The target was a STAS-like domain-containing protein from Pasteurella.

Target sequence: METVKILEILGDSPMARSQAKTIAKILPHQGNIQVDFKDVQIVGQGFADQLFRVFKNEHPNVNLIPINMSEDVEFMVRHVGGI

Starting minibinder sequence: SKKFEEAEEIAEKLIEELLSQIPPDSIEAHIAALEEAMNKAVELKKEFGLTKEELGDLLDVIAAIFVLHFKANTGDTEKSHKLLDFHFSFMGNL

The predicted pose of the binder on its target:
Amino acid sequence: METVKILEILGDSPMARSQAKTIAKILPHQGNIQVDFKDVQIVGQGFADQLFRVFKNEHPNVNLIPINMSEDVEFMVRHVGGI
Amino acid sequence: SKKFEEAEEIAEKLIEELLSQIPPDSIEAHIAALEEAMNKAVELKKEFGLTKEELGDLLDVIAAIFVLHFKANTGDTEKSHKLLDFHFSFMGNL
Repeated sequence: METVKILEILGDSPMARSQAKTIAKILPHQGNIQVDFKDVQIVGQGFADQLFRVFKNEHPNVNLIPINMSEDVEFMVRHVGGI
Repeated sequence: SKKFEEAEEIAEKLIEELLSQIPPDSIEAHIAALEEAMNKAVELKKEFGLTKEELGDLLDVIAAIFVLHFKANTGDTEKSHKLLDFHFSFMGNL
């Protein structure tokens, strides 16, 4: 199972859809993927929507599993329907 | 984009000014200031010719600043989410 660490790639507050598209380019297009939000303070609605809704819709065989979410990150991910 | 970065700098300066003028523990004052900053972002979209996606990104940056500022001053995560609720409502009425 592959893990992508958001802090190491994008820093502690990814906001933009383009940052989610950057992550999407390096992700497998099938299987279970852990998305590790350790030490990420907050994410933007555009970032979360692009990663957890748009990318998932484009690749229906992918299962994104967010882990280590702060309360703010979880609030946003739940808002866009990612969990 | 360079236009987005210029607009973001302007919005951040306005936000610094707004935050210096409000009680740091008032969620109502933070919501009012957030609304003012988001209205400014809509003006900046027109001024700099930003796309809808870029405006959304700018509004996300603005909301994050207010959430983090309120939490830094109060430690109150539950109340800070009222700022995100306002942000979502603002986005839905665009």

All structures and binding outcomes were computed, not measured.

## Candidate 1: M91Q

M91Q replaced a methionine on binder helix 4 that only grazed target Gln45. The mutation was predicted to be advantageous and entered the baseline. Gln91 made equally little contact, but binder His87 gained a hydrogen bond to Gln45 and binder Phe88 packed against it, suggesting an indirect benefit.

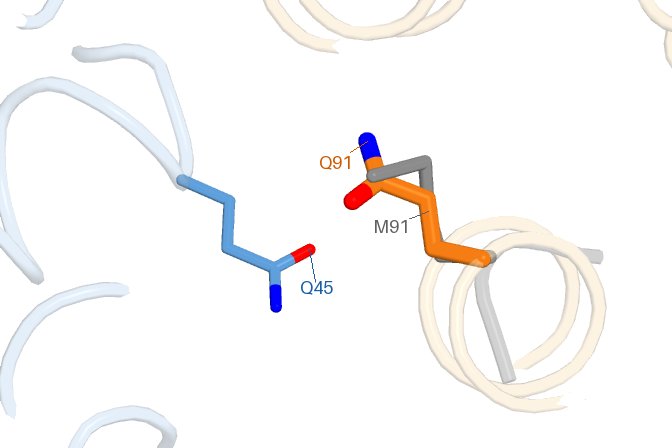
M91Q near target Gln45, with the old side chain in gray, the new one in orange and the target in blue. Each close-up shows one of several predicted models, with close polar atoms joined by dashes; some don't hold up in repeat predictions, and the text doesn't count them.

## Candidate 2: H81F + F88S

Both mutations lay on helix 4, where His81 hydrogen-bonded to target Asp72 and touched Phe75, and Phe88 rested against target Gln45, Phe75, Met76 and His79. The pair was computed to be unfavorable and was dropped. In a shifted pose, Phe81 met target Phe75 and His79, while Ser88 merely brushed Gln45. Losing the hydrogen bond, the broad aromatic contact or both could explain this.

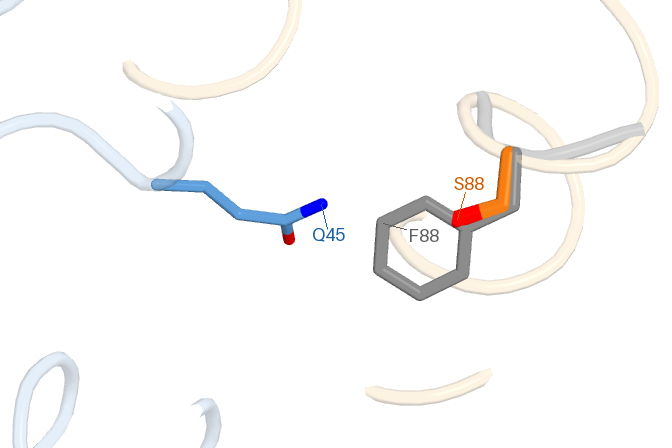
F88S near target Gln45, with the old binder overlaid on the new pose.

## Candidate 3: S26D + A63L

Neither Ser26, in a binder loop, nor Ala63, on helix 3, touched the target consistently. Mutating both was predicted to be harmful, so the baseline stood. Leu63 just reached target Met76, binder Leu68 gained contact with target Gln41, and Asp26 made no stable contact. These changes did not explain the decline.

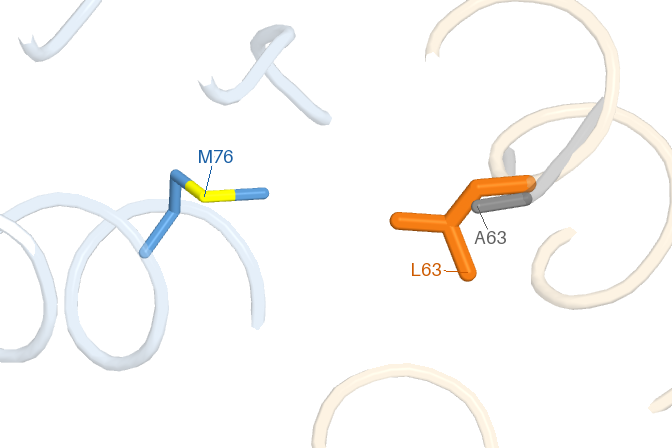
A63L beside target Met76.

## Candidate 4: L84F

L84F enlarged a helix 4 residue that leaned on target Phe75. This candidate was predicted to bind far better and became the baseline. Phe84 spanned target Ile42, Phe75 and Met76, and binder Leu68 settled against target Gln41 and Ile42, although binder His87 lost its hydrogen bond. The ring probably covered this hydrophobic patch more fully than leucine had.

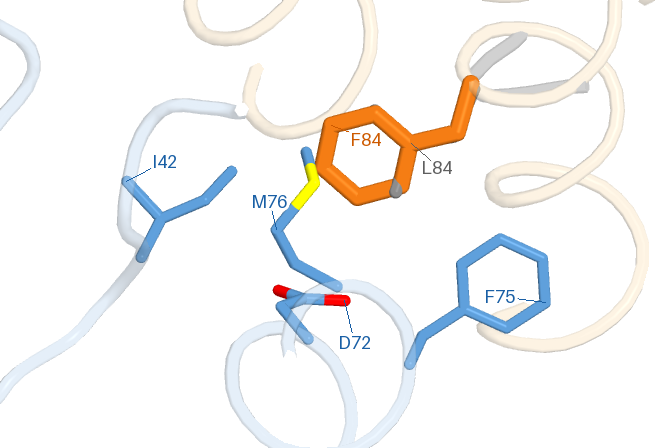
L84F among target Ile42, Asp72, Phe75 and Met76.

## Candidate 5: H81M + F84G

This pair replaced binder His81, the hydrogen-bond partner of target Asp72, and removed the Phe84 ring from target Ile42, Phe75 and Met76. It was predicted to be severely damaging and was discarded. The binder moved, placing Met81 against target Phe75, Met76 and His79, while Gly84 scarcely reached Gln45. Glycine offers little packing surface and tends to weaken helices, but its effect could not be separated from the loss of histidine.

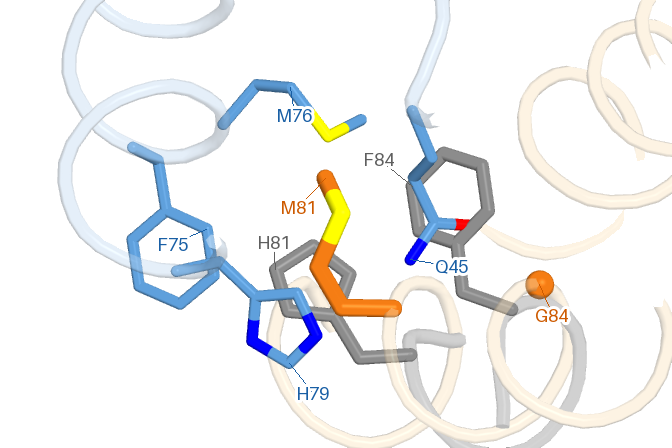
H81M + F84G with target Gln45, Phe75, Met76 and His79, the old binder superimposed on the new pose.

## Candidate 6: M38Q + G92E

Met38 on binder helix 2 and Gly92 on helix 4 had no lasting target contacts. The mutations were computed to be favorable and were both retained. Neither new residue engaged the target, though binder His87 regained its hydrogen bond to target Gln45. Replacing glycine may have steadied helix 4, but neither mutation was tested alone.

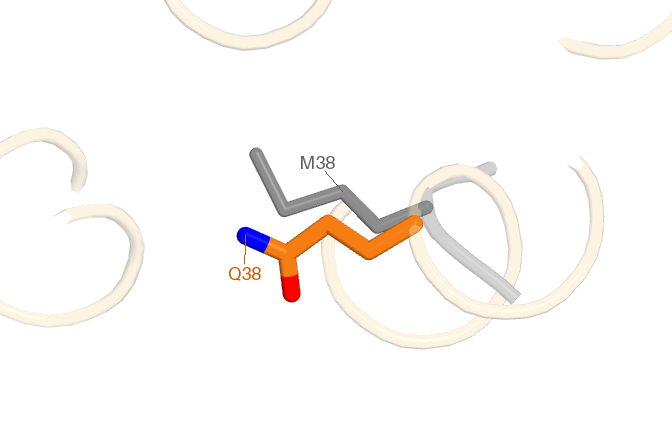
M38Q, with no target residue near enough to be shown.

## Candidate 7: F88Y

F88Y added a hydroxyl to the binder ring lying against target Gln45, Phe75, Met76 and His79. It was predicted to destabilize the complex greatly and was rejected. No reliable binding pose emerged. The site may have lacked room for the hydroxyl, or a hydrogen-bond partner to offset its burial.

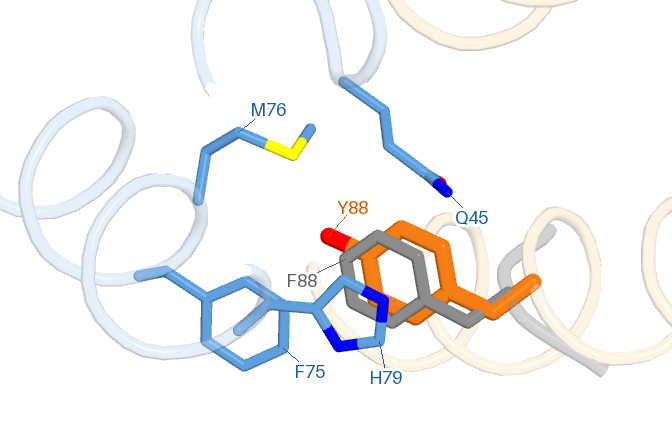
F88Y with target Gln45, Phe75, Met76 and His79.

## Candidate 8: D60I

Asp60 on binder helix 3 sat against target Gly44 and Gln45 and hydrogen-bonded to the backbone of Gln45 and Gly46. D60I was predicted to be very harmful and was not kept. The binder could no longer be placed with confidence. Aspartate likely satisfied exposed backbone amides at the start of a target helix, which isoleucine's side chain cannot do.

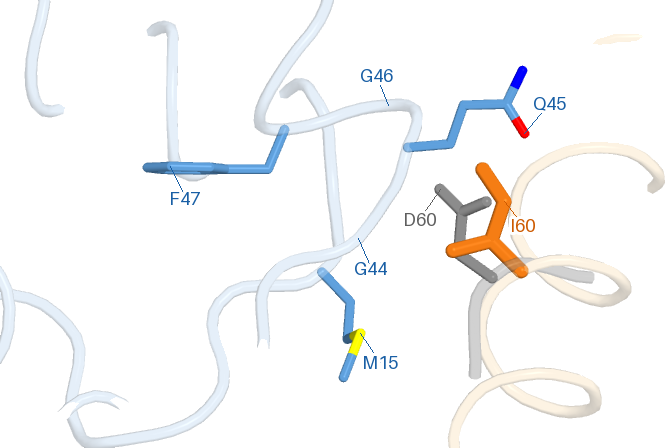
D60I near target Met15, Gly44, Gln45, Gly46 and Phe47.

## Candidate 9: A64Y

A64Y put a large ring on helix 3, where alanine had touched target Met15 and Ile42. The candidate was predicted to bind far worse, leaving the baseline unchanged. Its pose was uncertain, plausibly because the helix lay too close to the target to accommodate tyrosine.

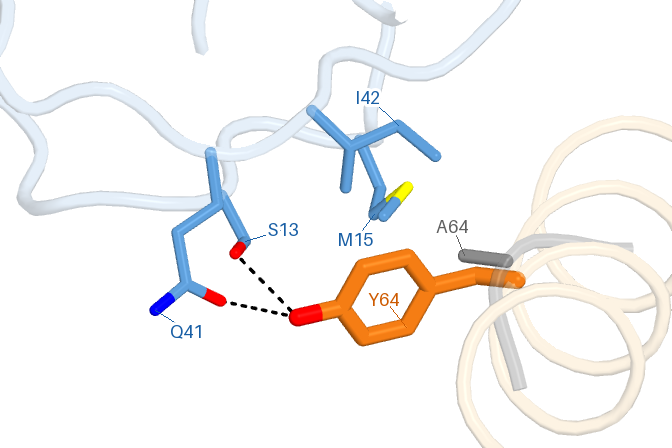
A64Y with target Ser13, Met15, Gln41 and Ile42.

## Candidate 10: E53S + F88G

Glu53 on binder helix 3 touched target Arg17 and formed a salt bridge with Lys21, while binder Phe88 covered target Gln45, Phe75, Met76 and His79. Shortening both was computed to be highly unfavorable, and neither mutation was kept. No dependable pose resulted. Loss of the ring was consistent with earlier setbacks at position 88, although E53S could also have contributed.

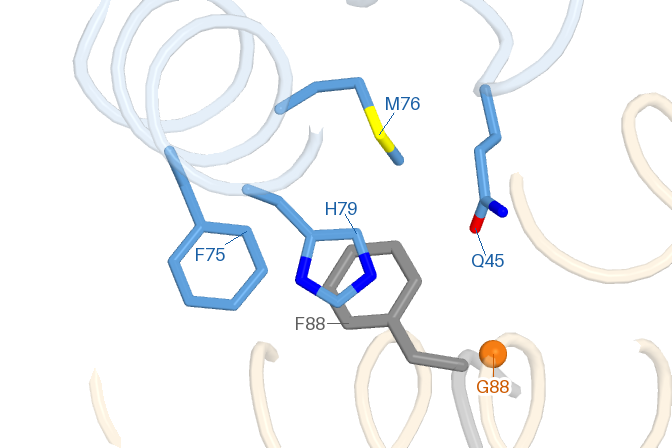
F88G beside target Gln45, Phe75, Met76 and His79.

## Candidate 11: T77K + H81R

On binder helix 4, Thr77 and His81 hydrogen-bonded to target Glu71 and Asp72, respectively, and His81 also touched Glu71 and Phe75. Introducing two positive side chains was predicted to be strongly damaging, so the baseline stayed. Lys77 formed a salt bridge with Glu71, but Arg81 kept only the Phe75 contact, and binder Leu68 lost its packing. Charge complementarity apparently could not replace the fit of the shorter residues.

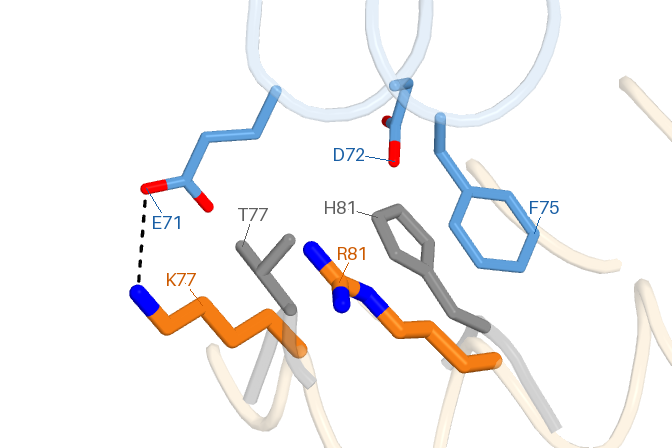
T77K + H81R near target Glu71, Asp72 and Phe75.

## Candidate 12: E12K + D85N

Glu12 on binder helix 1 had no consistent target contact, and Asp85 on helix 4 skimmed target Phe75. Together, the mutations were predicted to be helpful and joined the baseline. Asn85 packed against Phe75, while Lys12 remained outside the interface. A neutral amide may be easier to bury beside a ring than a carboxylate, though its contribution was not isolated.

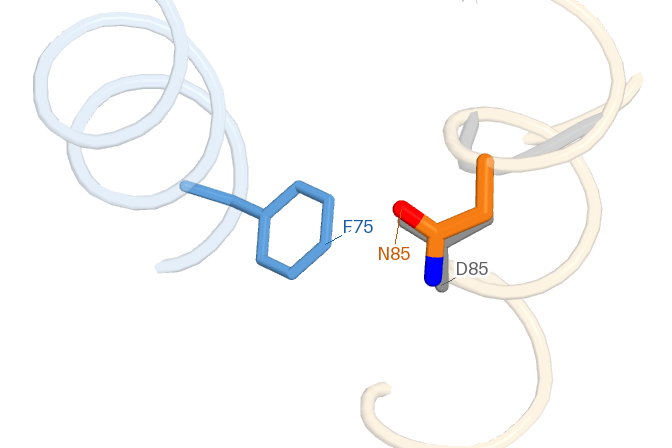
D85N beside target Phe75.

## Candidate 13: V67F

V67F enlarged a helix 3 residue resting on target Ile42. It was predicted to destabilize the complex and was set aside. Phe67 reached target Ile42 and Asp72, and binder Lys71 gained a salt bridge to target Glu71. However, binder Ala64 and Phe84 lost contact with Ile42, as did binder Asn85 with target Phe75, suggesting that the ring crowded out neighboring interactions.

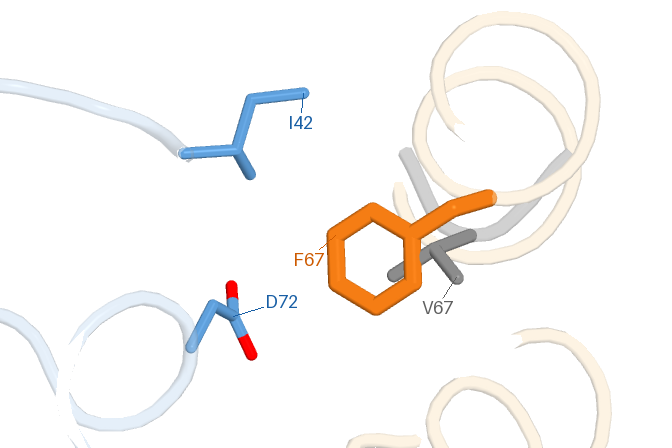
V67F with target Ile42 and Asp72.

## Candidate 14: L68I

L68I altered the branching of a helix 3 side chain touching target Gln41 and Ile42. It was predicted to be tolerated, with no clear gain, and was not adopted. Ile68 kept both contacts, so either hydrophobic shape appeared to fit.

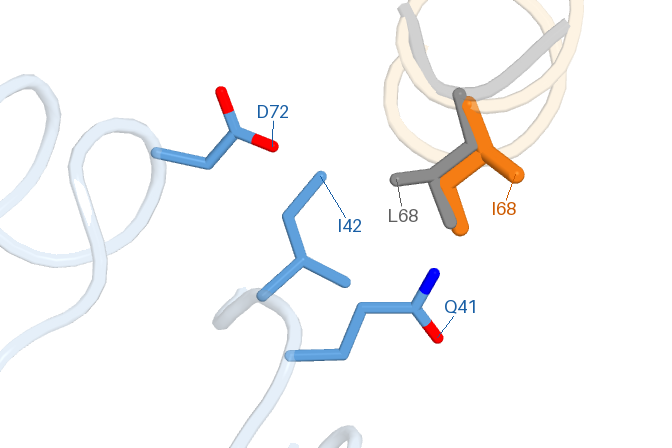
L68I near target Gln41, Ile42 and Asp72.

## Candidate 15: E53G

E53G removed the binder side chain that lay against target Arg17 and paired with Lys21. The mutation was predicted to be harmless but no improvement, and the baseline kept glutamate. Gly53 made no stable contact, implying that the salt bridge had added little, perhaps because water competed for the charges.

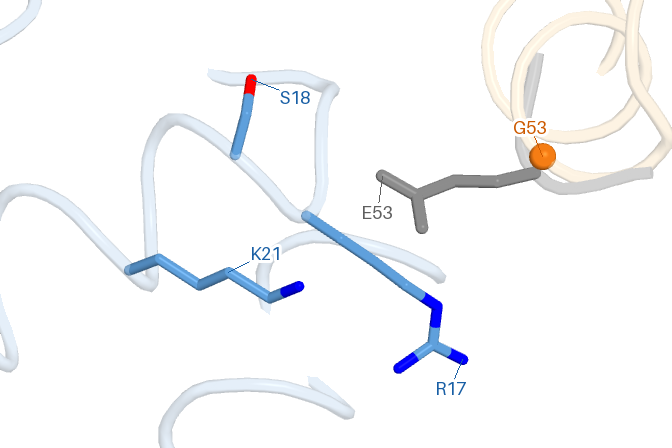
E53G with target Arg17, Ser18 and Lys21.

## Candidate 16: E53L + F84M

This pair replaced binder Glu53, beside target Arg17 and Lys21, and binder Phe84, against target Ile42, Phe75 and Met76. The candidate was predicted to bind much worse and was discarded. Leu53 only grazed Arg17, and Met84 touched target Ile42, Asp72 and Phe75 but missed Met76. Given the tolerance of E53G, the lost ring was the likelier cause, although a penalty from leucine remained possible.

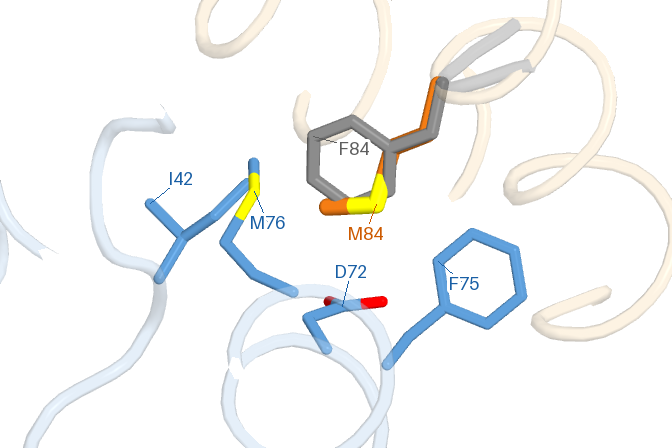
F84M among target Ile42, Asp72, Phe75 and Met76.

## Final design and target preferences

Candidate 12 was the best overall, carrying E12K + M38Q + L84F + D85N + M91Q + G92E. It was predicted to bind far better than the starting design, with a confidently modelled interface.

Final sequence: SKKFEEAEEIAKKLIEELLSQIPPDSIEAHIAALEEAQNKAVELKKEFGLTKEELGDLLDVIAAIFVLHFKANTGDTEKSHKLFNFHFSFQENL

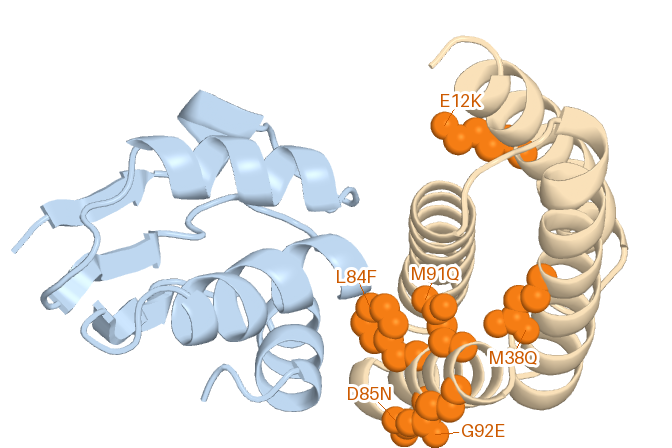
The final complex, with the target in pale blue, the binder in pale orange and the mutated side chains as orange spheres.

The predictions favored a binder that covered target Ile42, Phe75 and Met76 using helices 3 and 4. Phenylalanines at binder positions 84 and 88 were central, along with Asp60, which hydrogen-bonded to the target backbone. A small residue at 64 and aliphatic residues at 61, 67 and 68 suited the surface around target Met15 and Ile42.

Around this core, the favored design paired binder Thr77 with target Glu71, binder Lys71 and His81 with target Asp72, binder Asn85 with target Phe75, and binder His87 and Gln91 with target Gln45. The salt bridge from binder Glu53 appeared dispensable. The predictions argued against bulky rings at 64 or 67, isoleucine at 60, a hydroxyl on the ring at 88 and smaller residues at 84. On the evidence of paired mutations only, they also disfavored shrinking Phe88, replacing His81 or placing long positive side chains at 77 and 81.